Mutations in a minibinder designed against a bacterial MIP18 family-like domain-containing protein

Target sequence: MGIRQQVIEQIRQCFDPEIPVNVYDLGLIYEVKVRKGVVNIEMTFTSESCPSAREIPNDIRSKVCSLDDVSECNFDIVWEPEWHPRMISEDARAELGIDEDAL

Starting binder sequence: GPPPPLSEAEKEALRAELRRYLRELERKFAEILKRLRDPEVRELIRKALERIRRAIARPDITPRTVRAVKNKSFIIFNRAKKAL

Predicted complex (target, then binder):
């Protein structure tokens, strides 16, 4: 498993405090770049007003930096595109019982 | 140029409309809560009700506020329906 995939697997261990889905399958992670042990993550939150969501980057950093080949994990918090339930992975949407027509 | 900004009266009318939508959502969640048995799912609904009520109480509620609540509520409500 390559280092980028190992990073993604650590991110899948981090959960949204309001929606019982890991943050990767929830669609909050827009980009993951890994270069020379430095991880750069572009991500968003389900709303600007949720103070608990701000702990998500701390949880991700802790887990990602536990990997031997990672020295640094940085975040770019973005609000465009705005997160939408359509960004939830197909498998997670099916498990949650989300009807595509109701979106 | 851009369209003129909303007057204070127009802003208040918009806020009232946004709160009306959220009160309908609140009723929907309160109703499904009565039928749920699973304690984990009941807690998700209680937390969703708190979020909806907090949004209604915001003095400067906006369409973006409501959209964020609507999107999260949609997910939680579908989870609740599956648990009935």
């Amino acid at each position: 498993m390559g280092i980028r995939q190992q990073v993604i697997e650590q991110i899948r261990q981090c959960f949204d405090p309001e929606i019982p889905v890991n943050v990767y399958d929830l669609g909050l992670i827009y980009e993951v770049k890994v270069r020379k042990g430095v991880v750069n993550i572009e991500m968003t939150f389900t709303s600007e007003s949720c103070p608990s969501a701000r702990e998500i980057p701390n949880d991700i950093r802790s887990k990602v930096c536990s990997l031997d080949d990672v020295s640094e994990c940085n975040f770019d918090i973005v609000w465009e595109p705005e997160w939408h339930p359509r960004m939830i992975s197909e498998d997670a949407r099916a498990e949650l019982g989300i009807d595509e027509d109701a979106l | 140029g851009p369209p003129p900004p909303l007057s204070e009266a127009e802003k208040e009318a918009l806020r009232a409309e946004l709160r009306r939508y959220l009160r309908e959502l609140e009723r929907k969640f309160a109703e499904i809560l009565k039928r749920l048995r699973d304690p984990e799912v009941r807690e998700l609904i209680r937390k969703a009700l708190e979020r909806i009520r907090r949004a209604i109480a915001r003095p400067d509620i906006t369409p973006r506020t409501v959209r964020a609540v609507k999107n999260k509520s949609f997910i939680i409500f579908n989870r609740a329906k599956k648990a009935l």

All structures and binding effects described here were predicted by computation, not measured.

Round 1 introduced R79I in the binder's third helix and, according to the prediction, made it better at holding the target. The arginine had only grazed target L96, whereas isoleucine rested against both L96 and P20. A compact, branched hydrocarbon probably suited these nonpolar residues better than a long, charged side chain. R79I was carried forward.

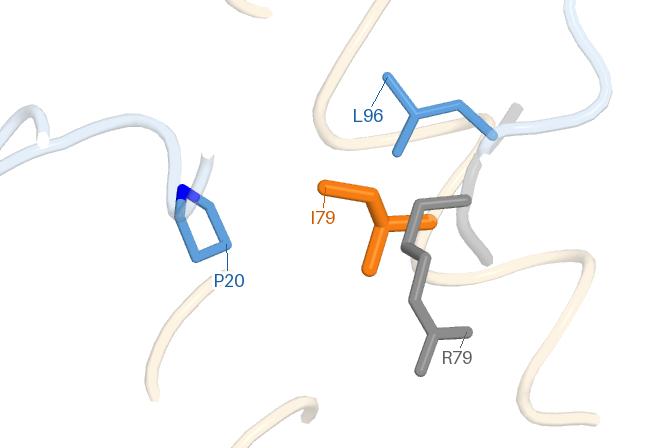
R79I beside target P20 and L96, with the old side chain in gray, the new one in orange and target residues in blue. Dashes in these pictures mark polar contacts in a single prediction; the text goes by what most predictions agree on, which may be fewer bonds.

Round 2 tested K72I, also in helix 3, which taken alone was predicted to bind far less tightly than the best design so far. The lysine had lain against target E18, I19 and T46, forming a salt bridge with E18 and a hydrogen bond with S47. Isoleucine can make neither bond, which may have mattered in this background. The variant could not be placed reliably on the target and was dropped.

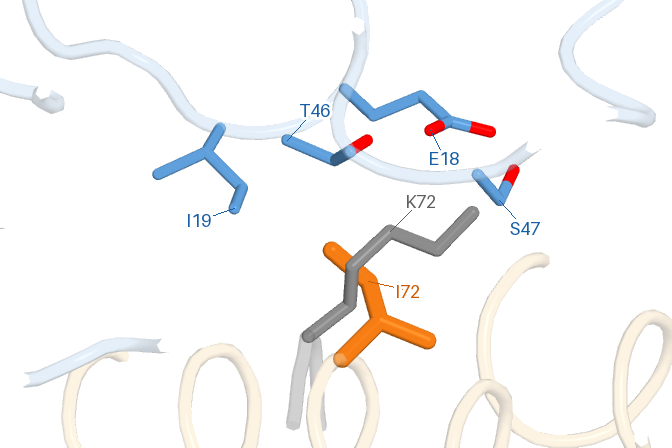
K72I overlaid on the earlier design's pose, with target E18, I19, T46 and S47.

Round 3 installed F74M in helix 3, and the modelled binder proved markedly inferior. The phenylalanine had covered a nonpolar patch formed by target P85, I98, A102 and L103. With methionine, no dependable binding arrangement emerged, suggesting that a flexible chain could not replace the broad, rigid ring. F74 was retained.

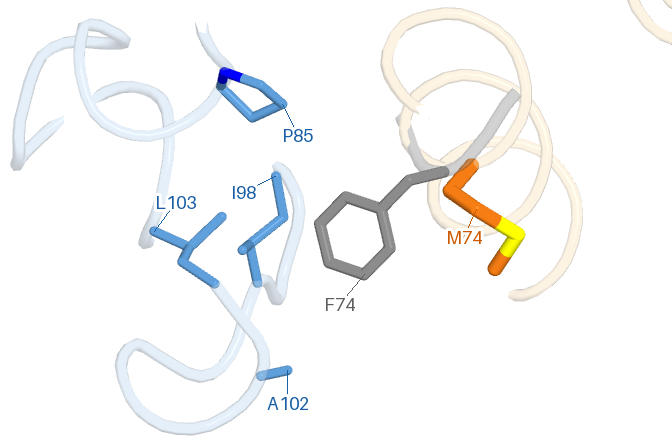
F74M overlaid on the earlier design's pose, with target P85, I98, A102 and L103.

Round 4 combined A68K, N71D and I75R in helix 3 and came out far behind the best design so far in the prediction. Binder A68 had met target S47, N71 had met P85, and I75 had nestled among I19, P85 and I88. The variant's placement was uncertain, and it was discarded. Putting charges on this largely nonpolar surface was a plausible cause, though no single mutation could be blamed.

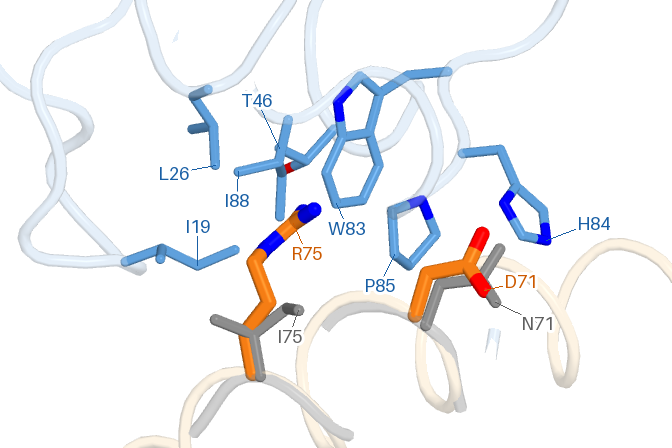
I75R and N71D overlaid on the earlier design's pose, near target I19, W83, P85 and I88.

In round 5 the binder took on E50D and R51H in helix 2, and its predicted engagement with the target was enhanced. Position 50 made no lasting contact with either side chain. Position 51 gave up its salt bridge to target E18, and the histidine only brushed S47 and S49. Meanwhile, binder K47 gained contact with E18 and a hydrogen bond to the P17 backbone, while K72 lost T46 and S47. The shorter histidine may have made room for K47, but the mutations were not tested separately. Both were kept.

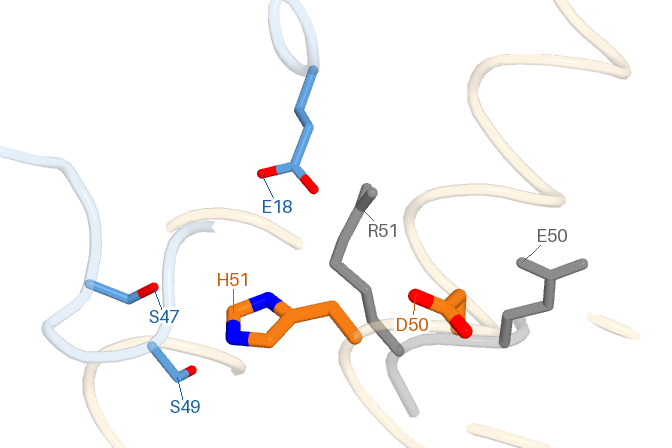
R51H and E50D, shown with target E18, S47 and S49.

Round 6 applied F74M to this updated design and, by prediction, left it much worse at holding the target. The methionine merely skimmed target A102, abandoning P85, I98 and L103. Binder K72 regained T46, but K47 lost E18. The exposed patch again suggested a need for the ring, and the mutation was rejected.

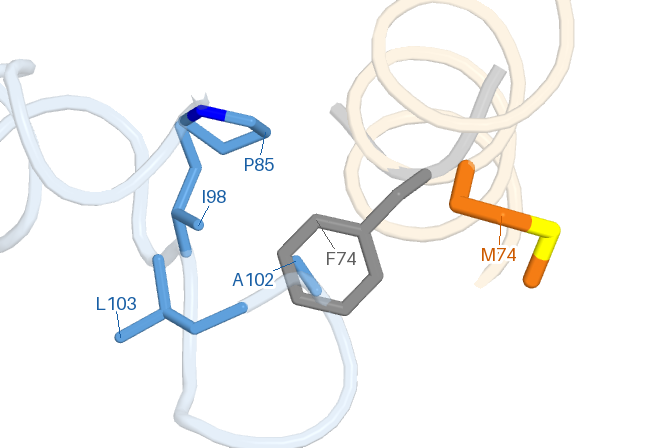
F74M with target P85, I98, A102 and L103.

Round 7 paired H51K with R64K in helix 3, giving a variant expected to bind less tightly than the best design so far. K51 restored a salt bridge to target E18, but binder K47 lost its contacts there and at P17. R64 had formed salt bridges with target E48, E80 and E82 and a hydrogen bond to the W79 backbone; lysine kept only the E48 bridge. Arginine's wide guanidinium group can serve several partners at once, so charge alone may have been insufficient. Neither mutation was kept.

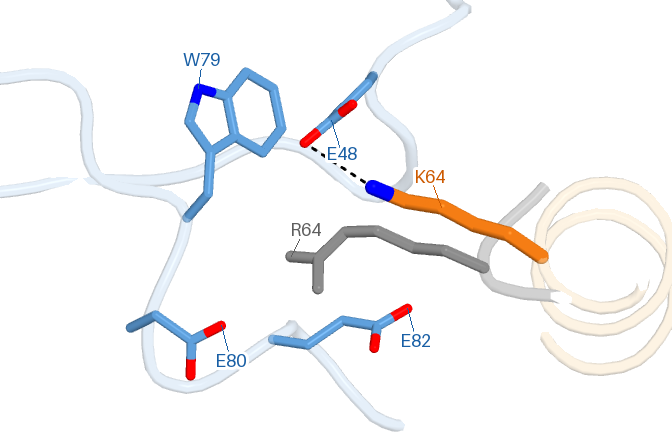
R64K with target E48, W79, E80 and E82.

With R67G and I75L installed in helix 3 in round 8, the binder was computed to be greatly inferior. R67 had formed a salt bridge with target E82, and I75 had fitted against P85, I88 and I98. Glycine removes the charge and tends to destabilize helices, while leucine branches differently from isoleucine. Either could explain why no trustworthy complex was obtained, and both were set aside.

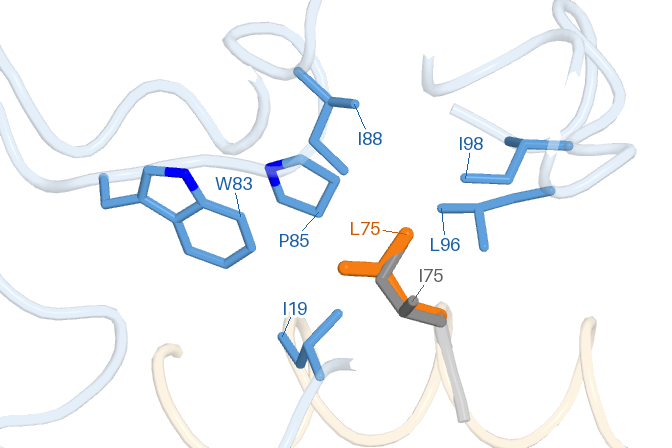
I75L among target I19, W83, P85, I88, L96 and I98.

Round 9 tested N71V, which was predicted to fall well behind the best design so far. The asparagine had rested on target P85, and with valine the binder found no convincing position. That contact alone did not explain the loss, although valine branches close to the backbone and may have fitted this helical site poorly. N71 stayed.

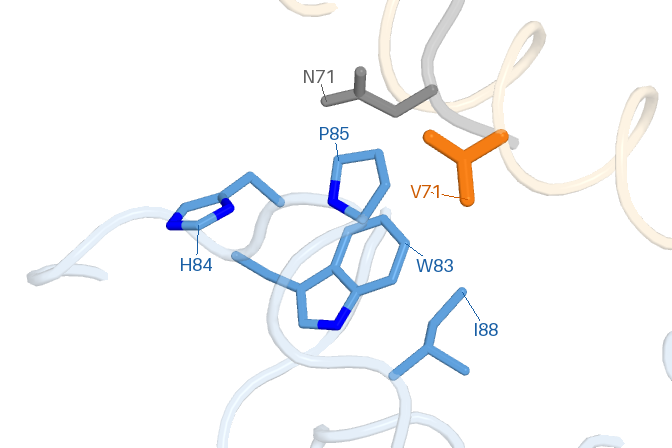
N71V near target W83, H84, P85 and I88.

In round 10 the binder acquired E26R and K28L in helix 1 together with K72I, and its modelled engagement improved. Positions 26 and 28 had no persistent target contact before or after. I72 lost the lysine's salt bridge to target E18 but lay against I19 and T46. Binder H51 now touched and hydrogen-bonded to E18, although K47 lost contact with it, and loop residue R58 bonded to the E48 backbone. Histidine, absent in round 2, may have made the lysine dispensable by satisfying E18, but the helix 1 mutations could also have contributed. All three were carried forward.

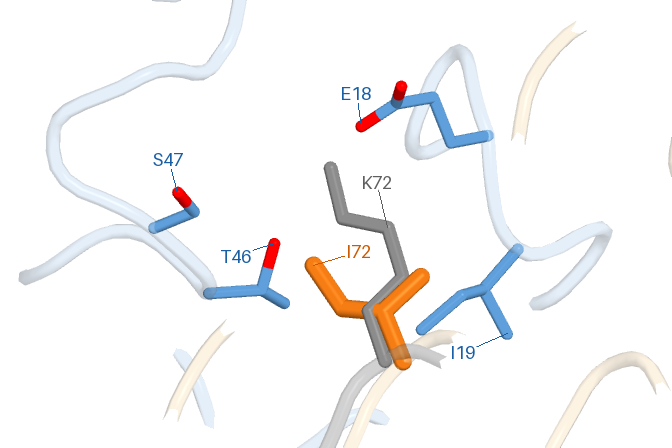
K72I with target E18, I19, T46 and S47.

Round 11 brought in H51F, I72H and F74L, which the prediction found made the binder far worse at holding the target. H51 had hydrogen-bonded to target E18 and S47, which phenylalanine cannot do, and F51 made only glancing contacts. H72 exchanged I19 and T46 for E18, while L74 lost I98 and scarcely reached A102 and L103. Polar and nonpolar losses probably both counted, and the set was dropped.

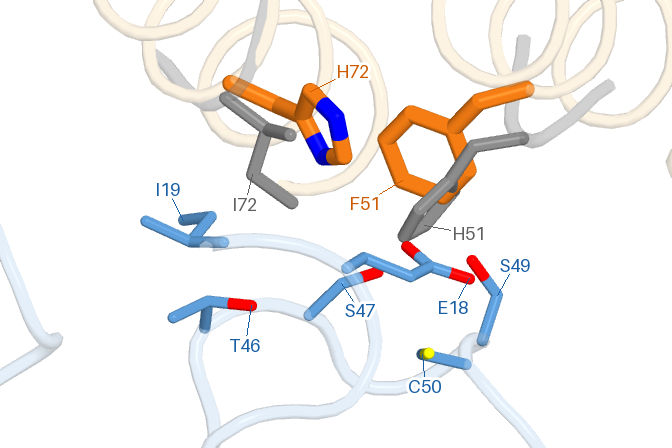
H51F and I72H with target E18, I19, T46, S47, S49 and C50.

Round 12 examined N78S in helix 3, which on its own was expected to bind much less tightly than the best design so far. The asparagine had lightly touched target L96 through D99, and serine lost only D99. Farther away, binder R64 lost its E48 salt bridge and W79 contact, while R58 and K82 gained contacts. The small local change did not readily account for the outcome. N78 was retained.

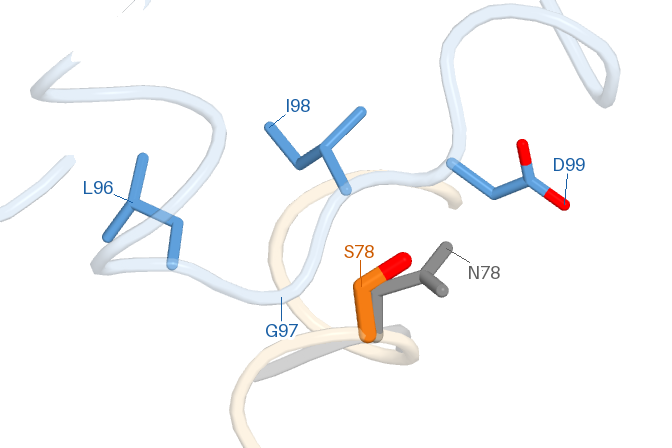
N78S beside target L96, G97, I98 and D99.

Round 13 installed R64W and yielded a far inferior binder in the model. Tryptophan still touched target E82 but lost the salt bridges to E48 and E82 and the hydrogen bond to the W79 backbone, and binder I75 lost I88. A bulky, neutral ring was apparently a poor match for this acidic site, so R64 remained.

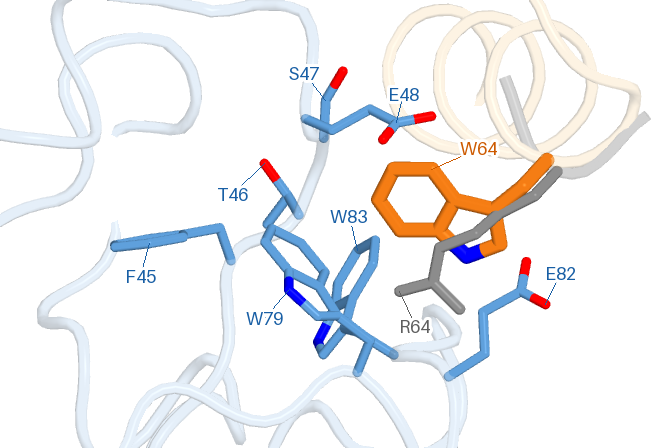
R64W near target E48, W79, E82 and W83.

Round 14 combined L44D in helix 2 with R64S and N71F, and was computed to trail the best design so far by a wide margin. These positions had contacted target P20, the acidic site and P85, respectively. No reliable complex was predicted. A charge beside proline, the loss of arginine's bonds or crowding by phenylalanine could each have contributed, and none of the mutations was kept.

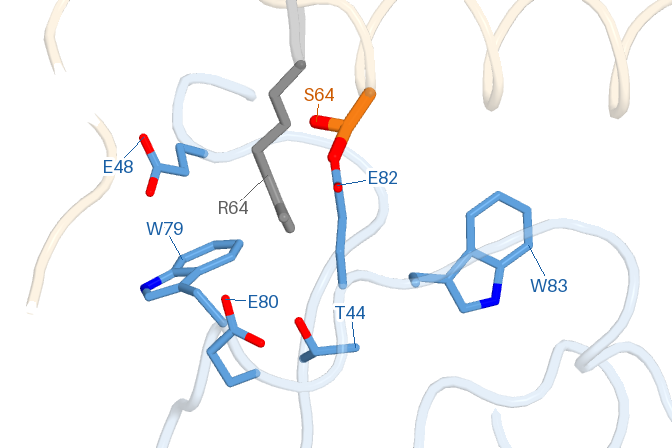
R64S near target E48, W79, E80 and E82.

When the binder took on A68N in round 15, its predicted engagement was severely impaired. Both alanine and asparagine sat against target S47, so the contacts offered no explanation. The site may have had room only for a small side chain. A68 was retained.

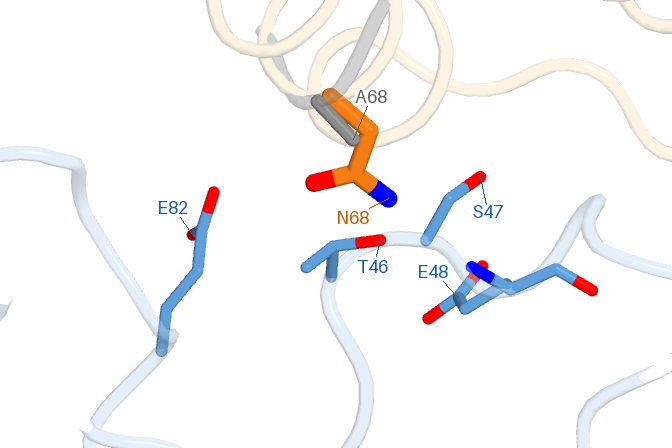
A68N with target T46, S47, E48 and E82.

Round 16 introduced R64W, I72H and F74W, which were predicted to make the binder much worse at holding the target. W74 preserved the phenylalanine's contacts and added target P85, and H72 lost T46 but bonded to the E18 backbone. W64 kept only a contact with E48, while binder K47, H51 and R58 each lost a hydrogen bond. R64W had been damaging alone, so the other mutations could not be judged. All were discarded.

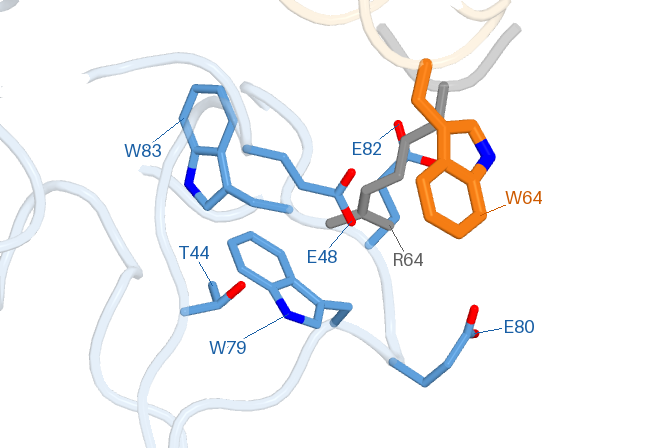
R64W near target E48, W79, E80 and E82.

The round 17 variant, carrying R58V along with I76E and K82R in helix 3, was expected to bind far less tightly than the best design so far. V58 lost the hydrogen bond to the target E48 backbone. E76 placed a negative charge near target E18, and binder H51 lost its hold on that residue. R82 kept the bond to the E95 backbone and added contacts with L96 and G97. Repulsion and lost bonds plausibly outweighed this gain, and the variant was dropped.

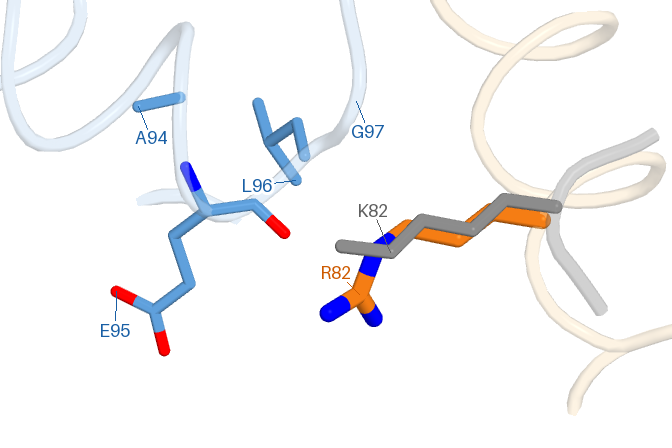
K82R beside target A94, E95, L96 and G97.

With R58I, R64E and F74L installed in round 18, the predicted binder was greatly inferior. I58 traded the backbone hydrogen bond to target E48 for contact with S49. E64 brought a negative charge to the acidic site and hardly reached E82, while L74 only grazed A102. Binder I75 also lost W83 and I88. The damage was probably shared, and none of the mutations was adopted.

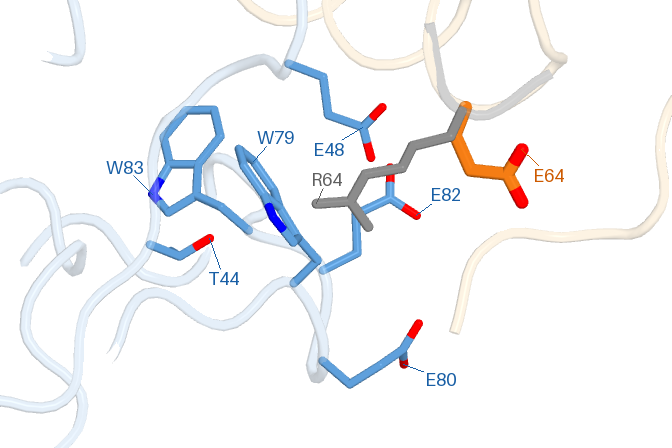
R64E near target E48, W79, E80 and E82.

Round 19 tested I79Y, which came out far behind the best design so far in the computation. Tyrosine maintained contact with target P20 and L96, and its backbone gained a hydrogen bond to that of L96. However, binder R58 lost its bond to E48, and R64 lost its E48 salt bridge and W79 contact. The larger ring may have shifted the binder at the expense of these distant interactions. I79 was kept.

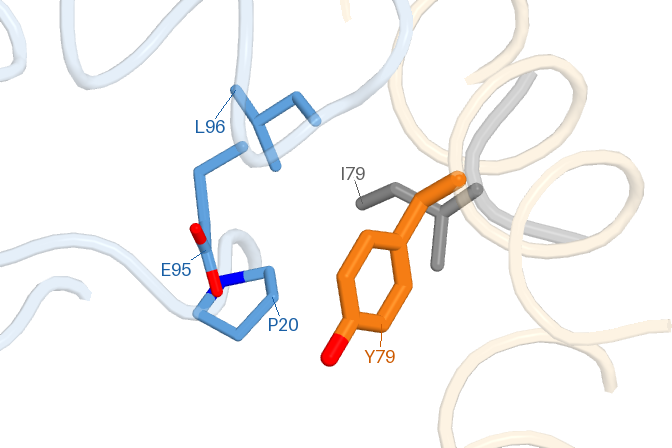
I79Y with target P20, E95 and L96.

The best design overall was that of round 10, carrying E26R, K28L, E50D, R51H, K72I and R79I. It was predicted to bind far better than the starting design, with a confidently modelled interface.

Final binder sequence: GPPPPLSEAEKEALRAELRRYLRELRRLFAEILKRLRDPEVRELIRKALDHIRRAIARPDITPRTVRAVKNISFIIFNIAKKAL

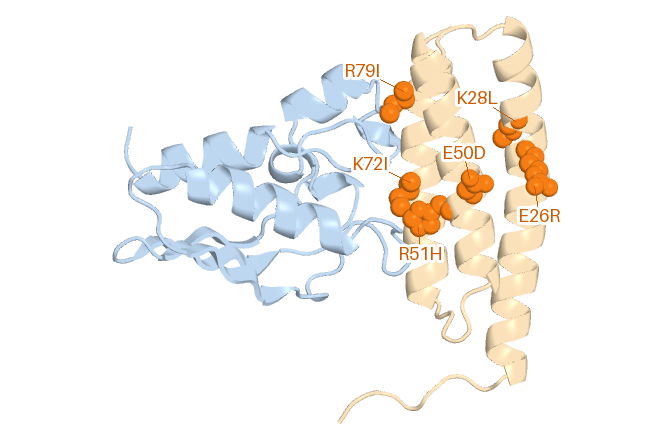
The final complex, with the target in pale blue, the binder in pale orange and side chains that differ from the start as orange spheres.

Overall, the predictions favored a helix 3 face with closely fitting nonpolar side chains: the F74 ring over target I98, A102 and L103, I75 among I19, W83, P85, I88 and I98, and I79 against P20 and L96. Around this core they favored positive and hydrogen-bonding groups, notably binder R64 at target E48 and E82, accompanied by R58 and R67. Target E18 was served by binder H51 and R54, and isoleucine at position 72 was favored only in a design that also carried H51 and other mutations. The predictions argued against methionine at 74, tryptophan at 64, tyrosine at 79, and replacing A68, N71 or N78 on the assumption that their modest contacts were unimportant. Less directly, the combined mutations argued against charges in the nonpolar core and acidic side chains facing the target's glutamates.